The target was the Inhibitor I9 domain-containing protein from Dacrymycetaceae, possibly represented here by a single domain.

Target sequence: MSSQKFLVLVDKSATQAQMDQTASDIESKGGKIVDTWTSALKGFSVEISPEDLKGLQSLQGSNNFISTIEPDGEVRIN

Starting minibinder sequence: SRREMLEGLIRYLESSLASGERRLMRRAVRIVKGPLKGSGSTMARIAVRFVEETDDDSEAIIAMLEALRYRLKQ

This is the structural model for those sequences.
Amino acid sequence: MSSQKFLVLVDKSATQAQMDQTASDIESKGGKIVDTWTSALKGFSVEISPEDLKGLQSLQGSNNFISTIEPDGEVRIN
Amino acid sequence: SRREMLEGLIRYLESSLASGERRLMRRAVRIVKGPLKGSGSTMARIAVRFVEETDDDSEAIIAMLEALRYRLKQ
């Protein structure tokens, strides 16, 4: 109940080494990588606790290959 | 059911991609984009944006498949 999923999208130009570094960065912030995309889309599905979320989001400033970090979920349209 | 709908879309995209035929792939992208966009998931929105920004129908189909397969796991 306390953890939530976020999608960490990486620039298409990223090399495998940059993907590996990004995975390391995510884990260093307390994120648990539960899925990875390396083909048309590049990025990670990440489980993280609310207390670690700010650290994860800070990666957009420190990792130049991350294009966006967004909460994973559905939007209901009323 | 949602699972059956997702599986059907996946099979359609896989078939279109395997055909290698530009007209079939382009039609599949057009047909699946609407249902994918309407699903409301974050991953679907990301894939639709990729599809709208790419000229490569094969890449578009692969991105759509990545999003649908991810959604199916949820």

All structures and binding outcomes were computed, and none were measured.

The first mutant combined A63R and K73I in binder helix 4, where A63 had rested against target L41 and K73 had formed a salt bridge with target D35. Its affinity probably sank far below that of the baseline, the best design so far. No reliable binding pose emerged. Crowding by the long arginine and loss of the charge pair were both plausible causes.

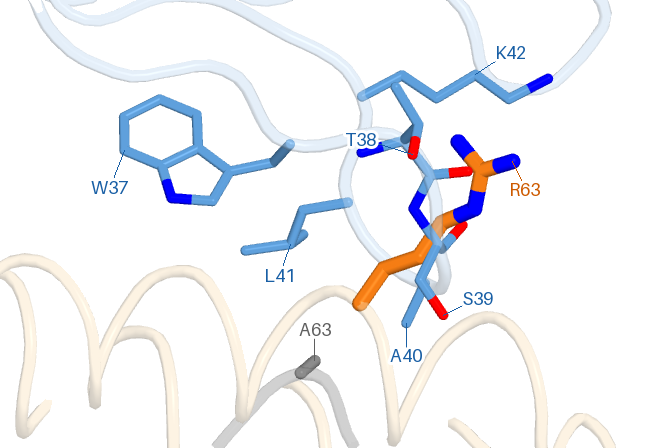
A63R laid onto the starting design's pose near target W37, A40 and L41, with the old side chain gray, the new one orange and target residues blue. Throughout, dashed lines are the polar contacts of just the one model drawn; some don't hold up in repeat predictions, and the text doesn't count them.

E59Q and Y70L also lay in helix 4. Binder E59 had paired with target K12, while Y70 had packed against target L7, D35, W37, S45 and D72, hydrogen-bonding to the last two. Predicted recognition of the target was much poorer in this mutant. Q59 only grazed target A40, and L70 retained just target W37. Leucine lacks tyrosine's reach and hydroxyl group, which may have compounded the loss of the salt bridge.

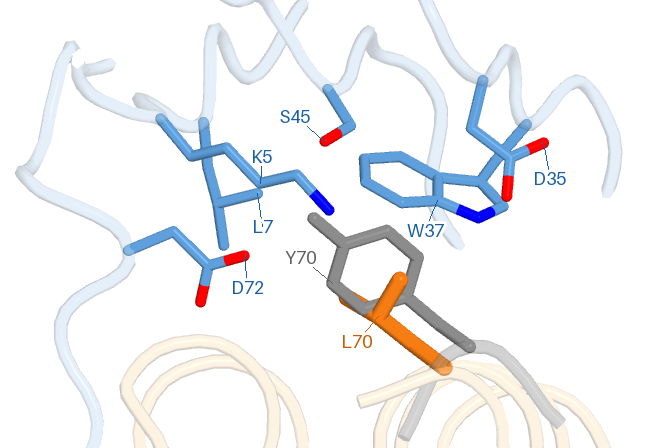
Y70L with target L7, D35, W37, S45 and D72.

A63I and K73E revisited the binder's contacts with target L41 and D35, respectively. Computed affinity was far lower than the baseline's. I63 met target A40 instead of L41, and E73 placed a negative charge beside target D35. Repulsion probably contributed, as may the bulkier isoleucine.

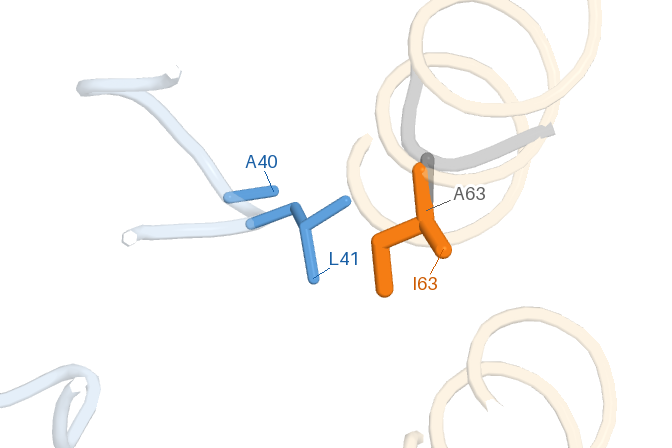
A63I with target A40 and L41.

E66M was paired with Y70Q. Besides the tyrosine's broad contacts, this involved binder E66 in helix 4, which had packed against target W37 and L41 and hydrogen-bonded to the L41 backbone. The mutant's affinity probably fell well short of the baseline. M66 preserved the packing without the hydrogen bond, and Q70 merely brushed target W37 and D72. Losing both the aromatic ring and the polar anchors was a likely explanation.

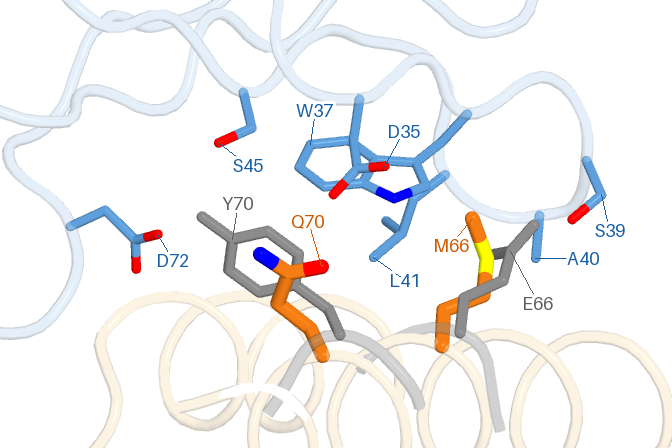
Y70Q and E66M with target W37, L41, S45 and D72.

F50L, in helix 3, replaced a ring lying against target A40 and L41, while R71I, in helix 4, replaced a salt-bridge partner of target E74. Modelled recognition remained about the same. L50 still touched target L41, which binder M43 now reached too, and I71 made no persistent contact. A smaller hydrophobic residue apparently sufficed at position 50, and the charge pair seemed dispensable.

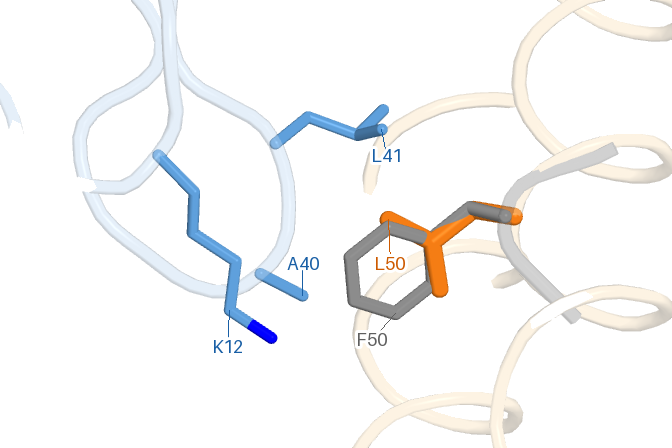
F50L with target K12, A40 and L41.

M43W and A63W introduced tryptophans where binder M43, in helix 3, had contacted target L7 and W37, and A63 had contacted target L41. Predicted affinity was far lower than the baseline's. The complex could not be placed with confidence, suggesting that one or both large rings did not fit.

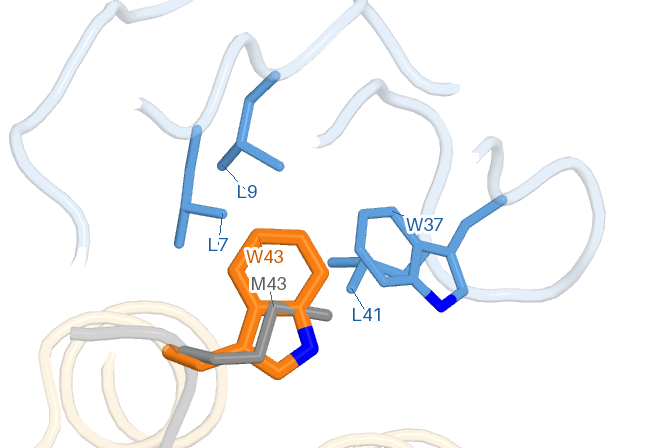
M43W with target L7, L9, W37 and L41.

F50N, A63I and Y70N together altered two binder residues facing target L41 and the tyrosine spanning target L7, W37 and their neighbours. Affinity probably dropped far beneath the baseline. No dependable pose was found. Exchanging two aromatic rings for short polar groups presumably removed much of the hydrophobic surface, although the isoleucine could also have interfered.

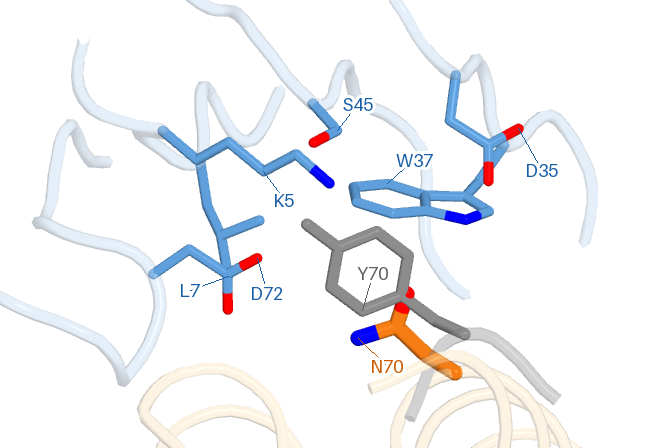
Y70N with target L7, D35, W37, S45 and D72.

The next mutant carried G40R, E59Y and E66Q. G40, in a binder loop, had made a backbone hydrogen bond with target V75; E59 had paired with target K12, and E66 had engaged target W37 and L41. Predicted recognition was better, and this mutant became the baseline. R40 only skimmed target R76 and I77, as Y59 did target A40. Q66 kept the packing and backbone hydrogen bond with target L41, and binder I46 gained contact with that leucine. A neutral amide, able to donate and accept hydrogen bonds, may have suited this loop better than a carboxylate, but no substitution could be credited alone.

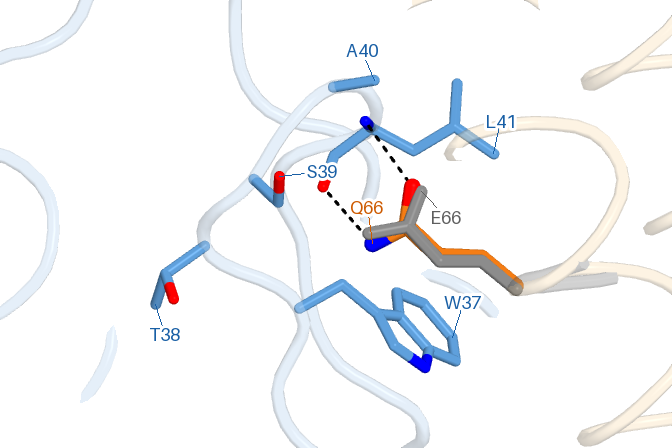
E66Q with target W37, S39, A40 and L41.

M43L and A63F changed the binder residues resting on target L7 and W37 and on target L41, respectively. Computed affinity was much lower than the new baseline's. L43 retained its partners and added L41, while F63 covered target A40 and L41. However, binder I46 lost L41, and F50 lost both A40 and L41. The added ring may have displaced existing packing.

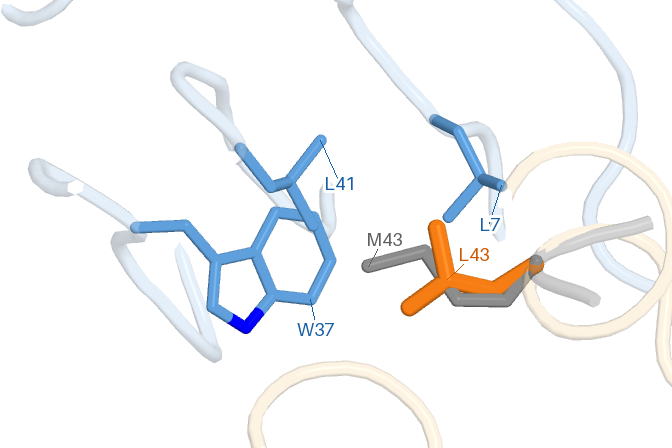
M43L with target L7, W37 and L41.

R45S removed a helix 3 arginine paired with target E70, and I62V shortened a helix 4 residue touching target A40. The mutant's affinity probably stayed level with the baseline. S45 had no stable partner, whereas V62 kept its contact. Binder Q66 gained a hydrogen bond to target S39, and Y70 lost target L7. The salt bridge was apparently expendable, or its loss was offset.

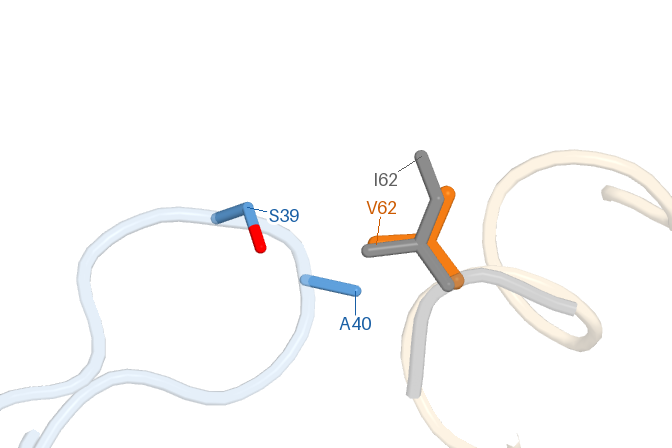
I62V with target S39 and A40.

I62L was combined with Q74E. Binder I62 had packed against target A40, and the terminal Q74 now lay only loosely against target K5 and D72. Modelled recognition was poorer. L62 scarcely reached target S39 and A40, E74 made no lasting contact, and binder Y70 lost target L7 and S45. The new charge near target D72 may have unsettled the tyrosine's packing.

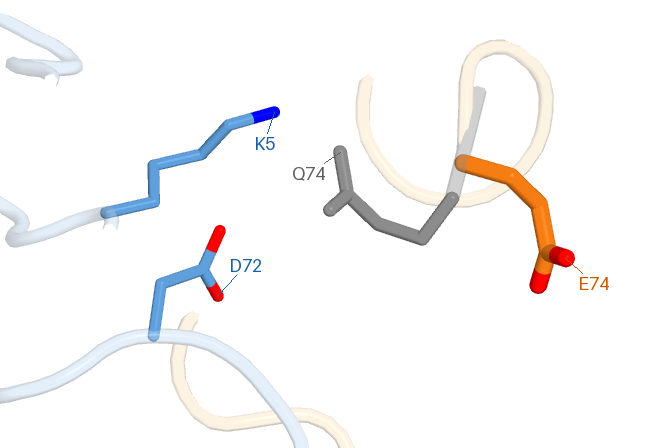
Q74E with target K5 and D72.

R45M, A63R and Q74N replaced the binder's salt bridge to target E70, its contact with target L41 and its light touch on target K5 and D72. Predicted affinity was far lower than the baseline's, and no credible pose was obtained. Because losing R45 had been tolerated earlier, crowding by R63 was the stronger suspect.

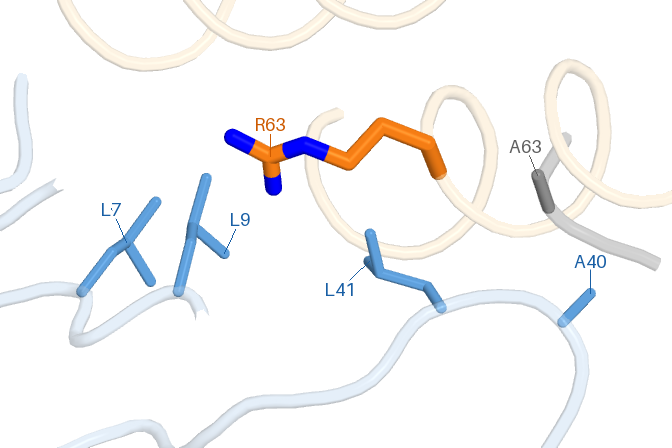
A63R with target L7, L9, A40 and L41.

I62E and Q66E placed glutamates one helical turn apart, where the binder had packed against target A40 and hydrogen-bonded to the target L41 backbone. Affinity probably sank far below the baseline. E62 only grazed target S39 and A40, while E66 touched target W37 and lost L41. The missing backbone bond, perhaps aggravated by repulsion between the glutamates, offered a likely reason.

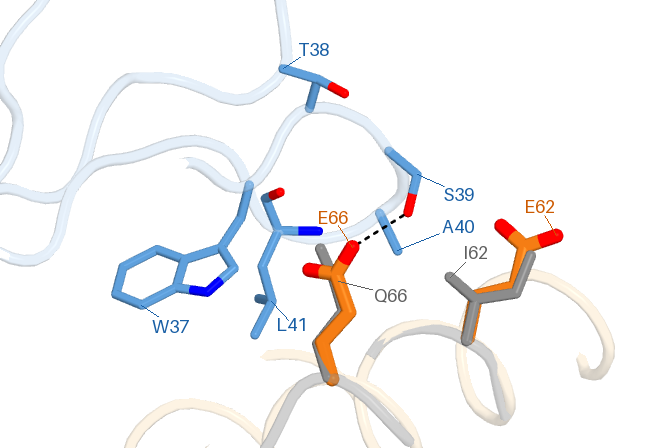
Q66E and I62E with target W37, S39, A40 and L41.

I62E was next paired with Y59E. Both original binder residues had touched target A40, the tyrosine only lightly. Predicted recognition improved, making this mutant the baseline. E59 restored the salt bridge with target K12, which binder F50 also now contacted, while E62 again just brushed target S39 and A40. The recovered charge pair plausibly helped. Glutamate at position 62 was evidently acceptable here, so the preceding loss probably depended on Q66E.

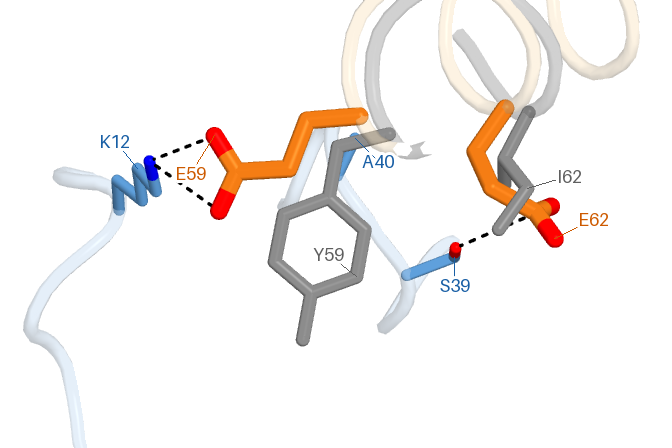
I62E and Y59E with target K12, S39 and A40.

I46P and F50Y both lay in helix 3, where I46 had packed against target L9 and L41, and F50 against target K12, A40 and L41. Computed affinity was far lower than the baseline's. Y50 kept its partners, but P46 retained only L9. Binder T42 lost its hydrogen bonds to the backbone of target P71 and G73, and M43 lost target L7. Proline, which cannot donate a backbone hydrogen bond, probably distorted the helix.

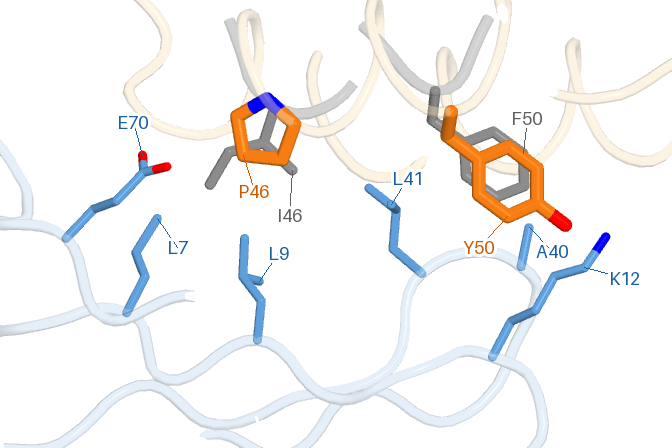
F50Y and I46P with target L7, L9, K12, A40 and L41.

L9D in binder helix 1, with R26K and R27E in helix 2, changed residues that had no regular contact with the target. The mutant's affinity probably remained near the baseline. The replacements also stayed clear of the target, consistent with the lack of effect.

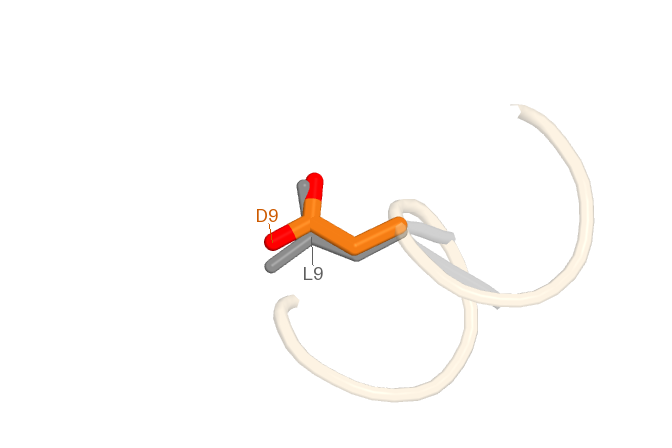
L9D in the binder, with no target residue close enough to be drawn.

M43I and Q66F replaced the methionine lying on target L7 and W37 and the glutamine now hydrogen-bonded to the backbone of target A40 and L41. Modelled recognition was much poorer. I43 kept only L7, F66 packed against W37 and L41 without hydrogen bonds, and binder Y70 lost W37. Although binder R40 gained contacts with target V75 and I77, these apparently could not compensate for the lost polar anchoring and altered packing.

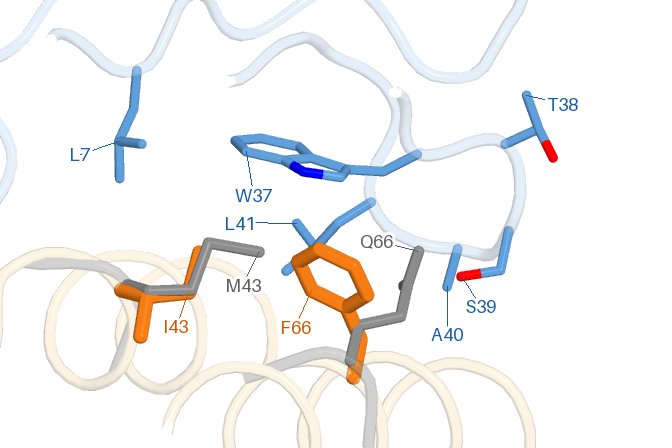
Q66F and M43I with target L7, W37, A40 and L41.

R49L, E59D and A63R altered a helix 3 salt bridge to target E70, the salt bridge to target K12 and the contact with target L41. Predicted affinity was far lower than the baseline's. As in the other A63R mutants, no trustworthy pose emerged. Crowding again seemed likely, although the removed arginine and shorter acidic side chain may have contributed.

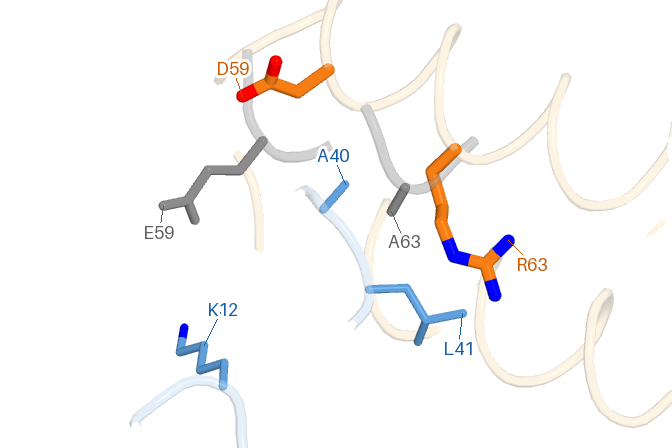
A63R and E59D with target K12, A40 and L41.

S58A and R71M both lay in helix 4, where S58 had no steady partner and R71 now only grazed target E74. Affinity probably rose above the baseline, and both substitutions were kept. Neither new residue made a persistent target contact, so the contacts did not explain the gain. Alanine's preference for helices was one possible influence.

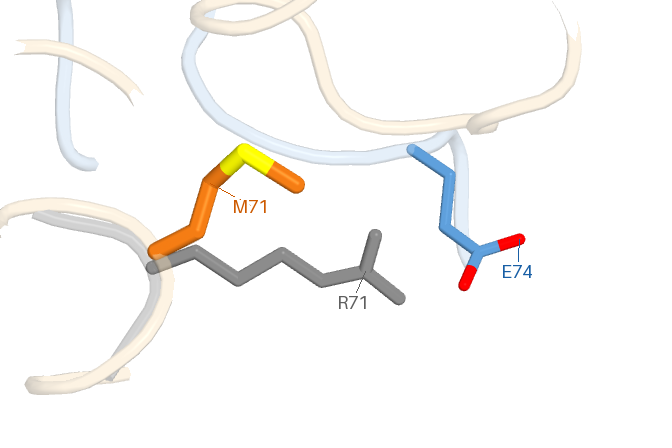
R71M with target E74.

This mutant was the best design overall and was predicted to bind far better than the start. It carried G40R, S58A, I62E, E66Q and R71M, with E59 restored.

Final sequence: SRREMLEGLIRYLESSLASGERRLMRRAVRIVKGPLKGSRSTMARIAVRFVEETDDDAEAIEAMLQALRYMLKQ

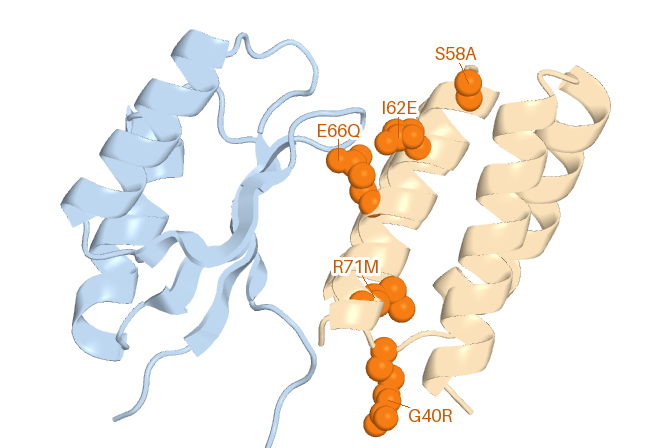
The final complex, with the target pale blue, the binder pale orange and side chains differing from the start shown as orange spheres.

Overall, the predictions favored hydrophobic coverage of target L7, L9, W37 and L41 by binder helices 3 and 4, using M43, I46, F50 (or leucine) and a small A63. They favored tyrosine at binder position 70, combining packing with hydrogen bonds to target S45 and D72, and glutamine at 66, bonding to target S39 and the backbone of A40 and L41. Binder T42, never varied, anchored the backbone of target P71 and G73.

Around this core, the preferred model had complementary charges: binder E59 against target K12, K73 against target D35, R45 and R49 against target E70, and R40 against target E74. Binder R45 and R71 appeared replaceable, and position 62 accepted valine or glutamate. Although substitutions were always tested in combination, the predictions argued against enlarging binder A63, replacing Y70, putting proline in helix 3, removing hydrogen-bonding ability at position 66, or placing acidic residues beside target D35 and D72.